A nanobody against a minor capsid protein

The starting design was a 119-residue nanobody modelled against a minor capsid protein from Staphylococcaceae, possibly a single domain of it. All structures and effects on binding described here were computational predictions, not measurements.

Target: MIEDNLRLILIDNIDADMTWSVNHSTLKDDSVTVYNSGGDKPSSYEGVFESPQYQVIVKSSNYDKATDIANKIYHLLHKFSNERITVDYDTVQVDYKIYLITALHTPLLLGVNNDDVMEYSLNFKAEILKLSERLK

Starting nanobody: EVQLVESGGGVVQPGGSLRLSCAASGSISSFEVIAWYRQAPGKQRELVALIVRTDIIDSADSVKGRFTISRVNAKDTVYLQMNSLRPEDTALYYCYMKRDEYGRNVHYWGQGTLVTVSS

Predicted complex (target, then binder):
């Protein structure tokens, strides 16, 4: 999944003691979760441009940590460009090129939940080209 | 809402050059992706060259060094300069543009211009 590669990009570039996950949220402190939040329908053609959207949720009961990490993710991904990724699906590998990721807004404070955990939402749009696909 | 009209296709000998133009009926400065695609008979449509935003430019390996995409925002026009043309470049060439409209990705395609490379 492309969102798993986004998670890996975040891990590789942000030195933080956090739990990093995709498409599911653990109910614990100090977590970052990447969600696919929609976008274009799948294409049957190689070389078709797609513009998927992703949401990143940052949670921490350390309020300064939550804010710091949300800002780091924003500055890392806003205008992120020229990255080739390989996505493994069950029966195929697919190569993509990420031409650009743009933040849809600055980090959005959702508030503090009943367990005193601060939450930020970040939303991104990616411009991605499917390069090739091959059977495994 | 925006119409794309390609021109500049024709018949050319191998090694020749052509410049394709794509005139937009509105401003092209807001488009996030601008590209040329081509489709040869019996083949799938494939990307030839693209501009993402203003300054990310790329092209397919099969045309690198021979084809150059460019844009002139003041003319609302996109170009494809094709040099050192080969018979395998024979195809219908399409202009493509994409932008966000009201929270949705809207894709615009031209009708195509035919390029034939033959001796």

Residues are numbered sequentially along each chain, not by an antibody scheme. The nanobody lay across a group of target strands. CDR2 covered the target's Phe49, Tyr99 and Leu100, and its Asp58 formed a salt bridge with target Lys97. CDR1 reached the target's Phe49 and Lys125, CDR3 met its Asp40, Ser51 and Glu127, and framework Tyr37 hydrogen-bonded to its backbone. Each variant was made from the best design so far, called the parent sequence.

1. V52W was expected to reduce affinity sharply. In CDR2, Val52 had nestled against the target's Phe49, Tyr99, Leu100 and Glu127. With tryptophan, no reliable complex emerged, suggesting that the indole was too large for this space.

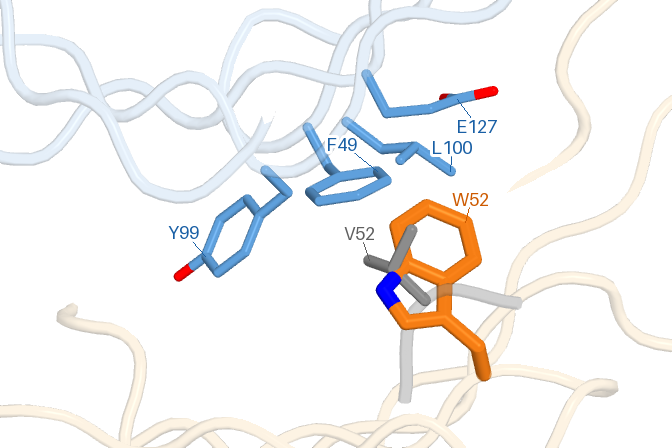
V52W beside target Phe49, Tyr99, Leu100 and Glu127, with the old side chain gray, the new one orange and target residues blue. Only one of the repeated predictions is pictured each time, with dashes for its possible hydrogen bonds; the description keeps to bonds found in a majority of the models.

2. The CDR1 change E32Y was expected to hurt binding badly. Glu32 had formed a salt bridge with target Lys125, although it also lay near the like-charged Glu127. The tyrosine variant could not be placed with confidence. Lost charge pairing or added bulk may have been responsible.

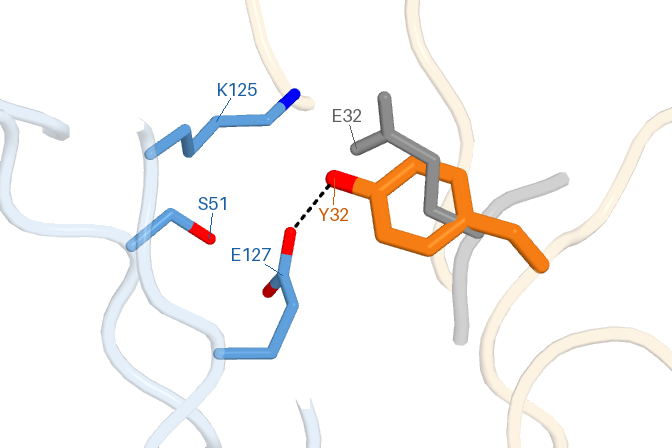
E32Y with target Ser51, Lys125 and Glu127.

3. K98H, in CDR3, was expected to enhance affinity. Lys98 had bonded to target Ser51 and paired with Glu127, but sat close to the positive Lys125. Histidine instead packed against the target's Phe49 and Glu50 and hydrogen-bonded to the Phe49 backbone, while binder Arg53 took up a salt bridge with Glu127. Closer packing and relief of repulsion probably outweighed the losses, which included binder Val52's contact with Phe49. The change was kept.

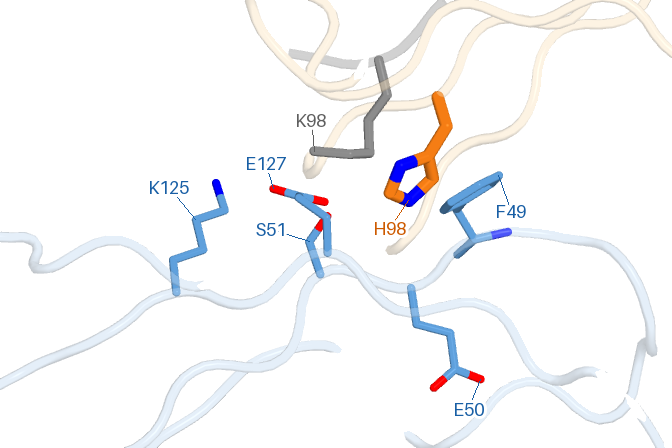
K98H with target Phe49, Glu50, Ser51, Lys125 and Glu127.

4. Together, V33Y and H98Y were expected to reduce affinity greatly. Val33 in CDR1 and His98 had both rested on target Phe49, and the variant had no dependable binding mode. Two larger rings may have crowded that residue, though neither change could be blamed individually.

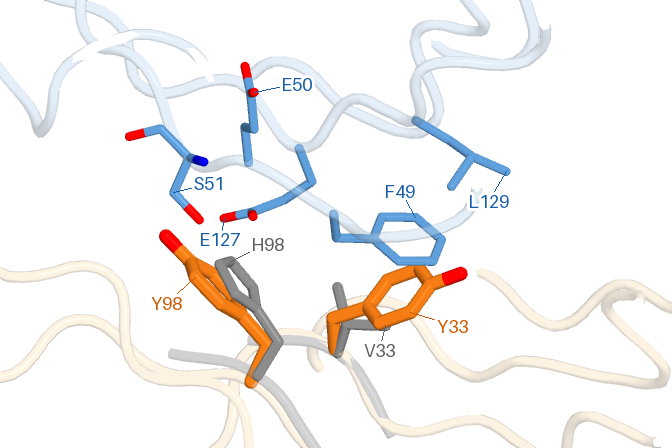
V33Y and H98Y laid onto the parent's pose, near target Phe49, Glu50 and Glu127.

5. Pairing V33E with Y96W was expected to hurt considerably. Val33 had touched target Phe49, while Tyr96 in CDR3 had packed against Val48 and Phe49 and bonded to the latter's backbone. No convincing pose remained. A new carboxylate near target Glu127 or the loss of the tyrosine hydroxyl could each have contributed.

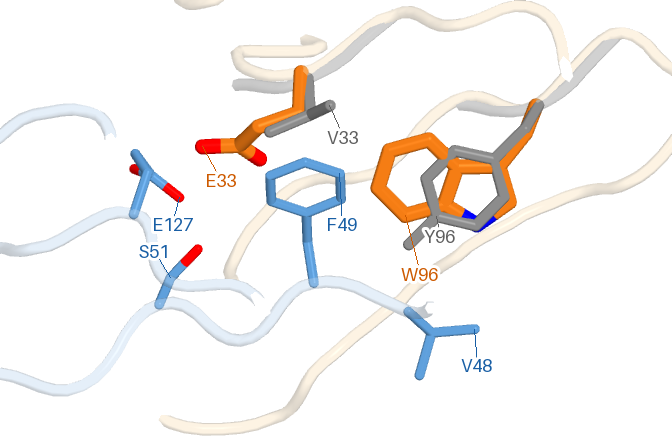
V33E and Y96W laid onto the parent's pose, near target Val48, Phe49 and Glu127.

6. A large drop in affinity was expected from V52Y with G103A. Val52 had contacted the target's Tyr99, Leu100 and Glu127, and Gly103 in CDR3 had made a backbone-to-backbone hydrogen bond with Asp40. The variant's placement was uncertain. Crowding at position 52 would fit the tryptophan result, but alanine might also have altered the loop.

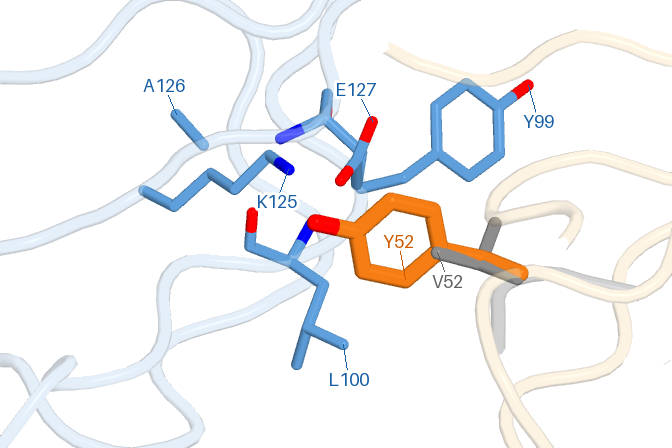
V52Y laid onto the parent's pose, near target Tyr99, Leu100 and Glu127.

7. V33S was expected to help binding. Serine preserved valine's contact with target Phe49 and added a hydrogen bond to Glu127. Binder His98 also gained a bond to that glutamate, while Arg53 lost its salt bridge to it. A small hydroxyl seemed well suited to the boundary between an aromatic ring and an acid. This variant became the parent sequence.

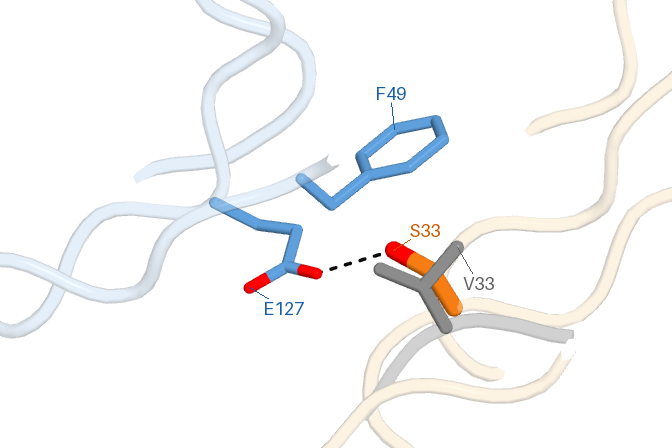
V33S with target Phe49 and Glu127.

8. With I57T and N105D, affinity was expected to stay about the same. Neither residue at CDR2 position 57 touched the target steadily. In CDR3, Asp105 retained asparagine's packing against target Glu50 and its bond to the Ser51 backbone, but brought a like charge near Asp40. The preserved shape may have made that charge tolerable. Neither change was kept.

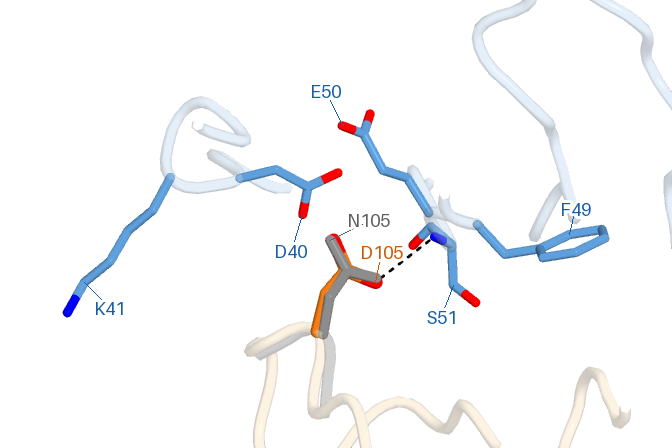
N105D with target Asp40, Glu50 and Ser51.

9. N105I was expected to reduce affinity substantially. Asn105 had lain against the target's Asp40 and Glu50 and bonded to the Ser51 backbone, whereas the isoleucine variant found no trustworthy pose. Unlike aspartate, a branched hydrocarbon offers no side-chain hydrogen bonds, a likely handicap in such polar surroundings.

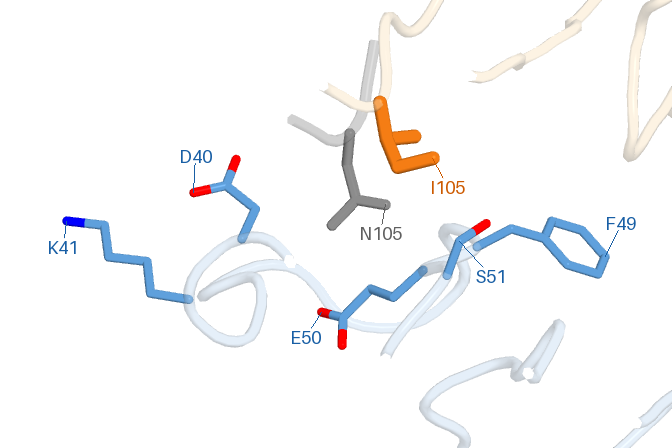
N105I laid onto the parent's pose, near target Asp40, Glu50 and Ser51.

10. The combination of E32K and H98W was expected to hurt severely. Glu32 had paired with target Lys125, and His98 had fitted against Phe49, Glu50 and Ser51 while bonding to Glu127. The complex could no longer be modelled reliably. Charge reversal beside Lys125 and an oversized ring at position 98 were both plausible causes.

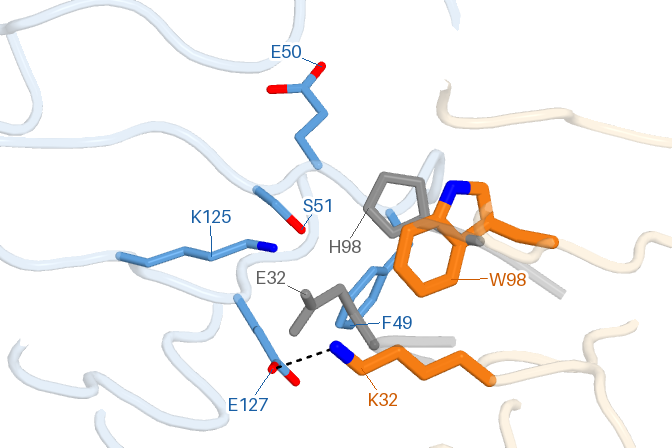
E32K and H98W with target Phe49, Glu50, Ser51, Lys125 and Glu127.

11. D100T was expected to leave affinity essentially unchanged. Asp100 in CDR3 had only grazed the target's Ser51 and Gln53, and threonine merely brushed Ser51. This peripheral side chain apparently contributed little, and the parent sequence was retained.

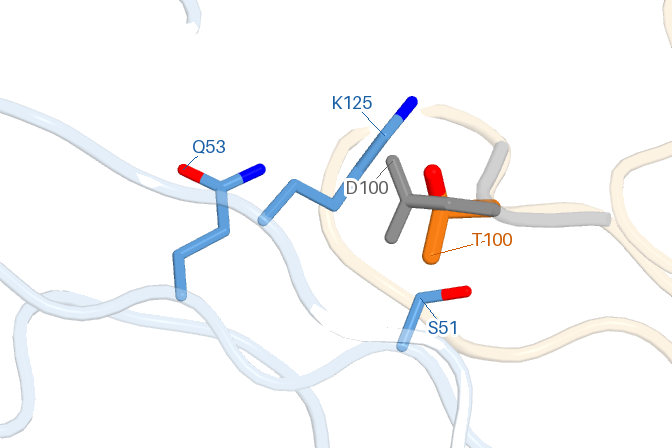
D100T with target Ser51, Gln53 and Lys125.

12. Two CDR2 changes, L50V and R53G, were together expected to enhance affinity. Val50 maintained leucine's packing against the target's Phe49 and Tyr99. Glycine gave up arginine's hydrogen bond to target Thr102 and most of its contact with Leu100. Elsewhere, the close approach of like charges between binder Glu32 and target Glu127 disappeared. That relief may have mattered, but the contacts did not clearly explain the gain or assign it to either change. Both were carried forward.

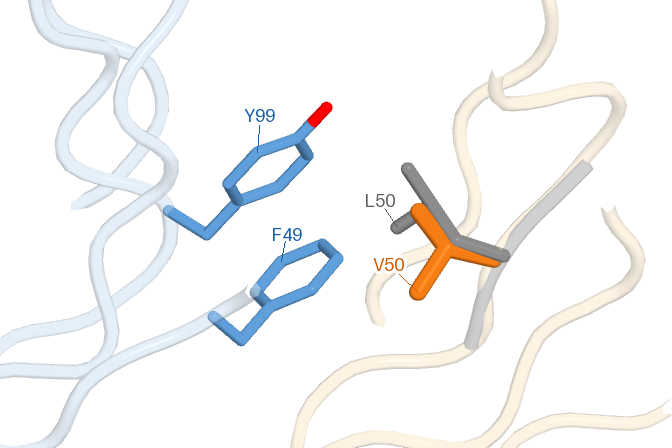
L50V with target Phe49 and Tyr99.

13. V52F was expected to hurt binding markedly. Val52 had still been seated against the target's Tyr99, Leu100 and Glu127, and phenylalanine left no credible pose. Because this ring has no polar group, size or shape seemed the likeliest problem shared by the aromatic replacements.

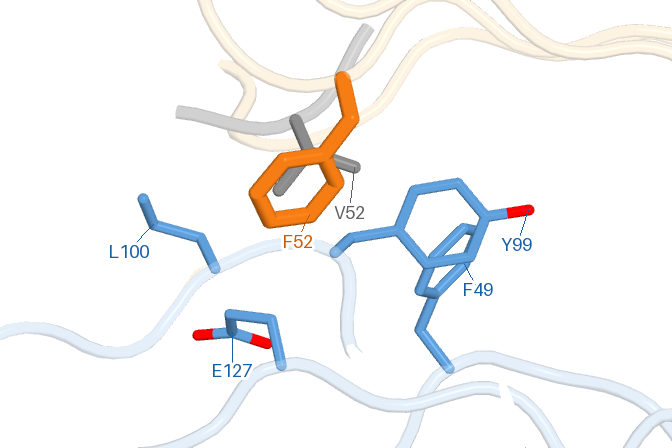
V52F with target Phe49, Tyr99, Leu100 and Glu127.

14. Combining V52F with H107Q was expected to reduce affinity steeply. In the parent, His107 in CDR3 had packed against target Val48, and Val52 had occupied its usual site. The variant could not be positioned reliably. Since V52F alone had done as much, the effect of glutamine remained unknown.

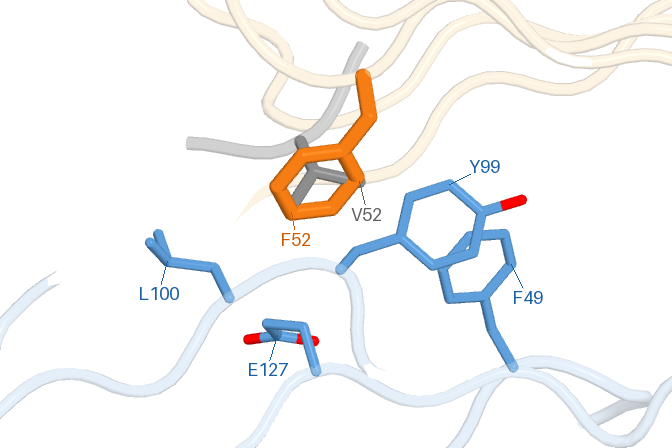
V52F among target Phe49, Tyr99, Leu100 and Glu127.

15. H98K with N105E was expected to hurt greatly. Lysine formed a salt bridge with target Glu127 and bonded to Ser51, but lacked histidine's bond to the Phe49 backbone and its packing against Glu50. Glu105 still bonded to Ser51, yet lost asparagine's contact with Glu50 and lay near the target's acidic Asp40 and Glu127. Binder Tyr96 also lost its hold on Phe49. Weaker packing and added repulsion probably combined, although their shares could not be separated.

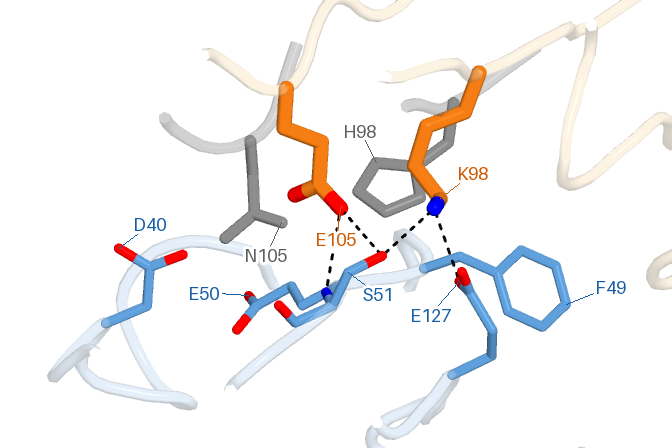
H98K and N105E with target Asp40, Phe49, Glu50, Ser51 and Glu127.

The best design was variant 12, carrying V33S, L50V, R53G and K98H. It was expected to bind far better than the start, with moderate confidence in its modelled interface.

Final nanobody: EVQLVESGGGVVQPGGSLRLSCAASGSISSFESIAWYRQAPGKQRELVAVIVGTDIIDSADSVKGRFTISRVNAKDTVYLQMNSLRPEDTALYYCYMHRDEYGRNVHYWGQGTLVTVSS

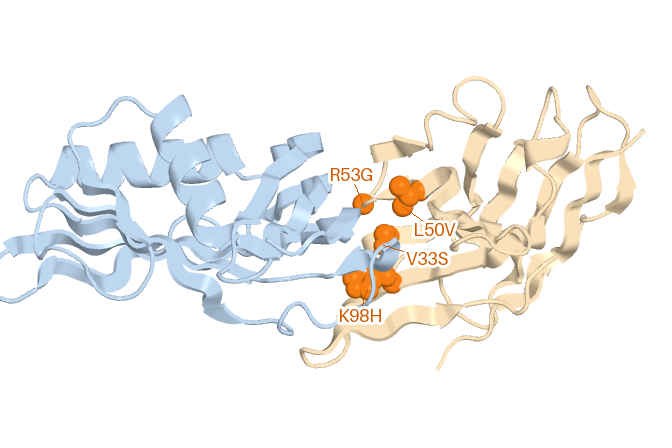
The final complex, with the target pale blue, the nanobody pale orange and the side chains that differ from the start as orange spheres.

The predictions favored compact side chains around the target's Phe49, Tyr99 and Leu100. Binder Val50, Val52 and Ile56 covered this hydrophobic patch, and Gly53 was favored together with Val50. Beside the patch, Ser33 and His98 each combined packing against target Phe49 with a hydrogen bond to Glu127, while binder Tyr37, Tyr96 and His98 bonded to the target's backbone. Acidic side chains at binder positions 32 and 58 paired with target Lys125 and Lys97, respectively. Position 105 suited a short polar residue, whereas position 100 appeared permissive.

The predictions argued most clearly against aromatic rings at binder position 52, tyrosine in place of Glu32, and isoleucine at 105. Larger rings at 33, 96 or 98 and glutamate at 33 or 105 were also disfavored, but only in paired changes, which left their individual effects uncertain.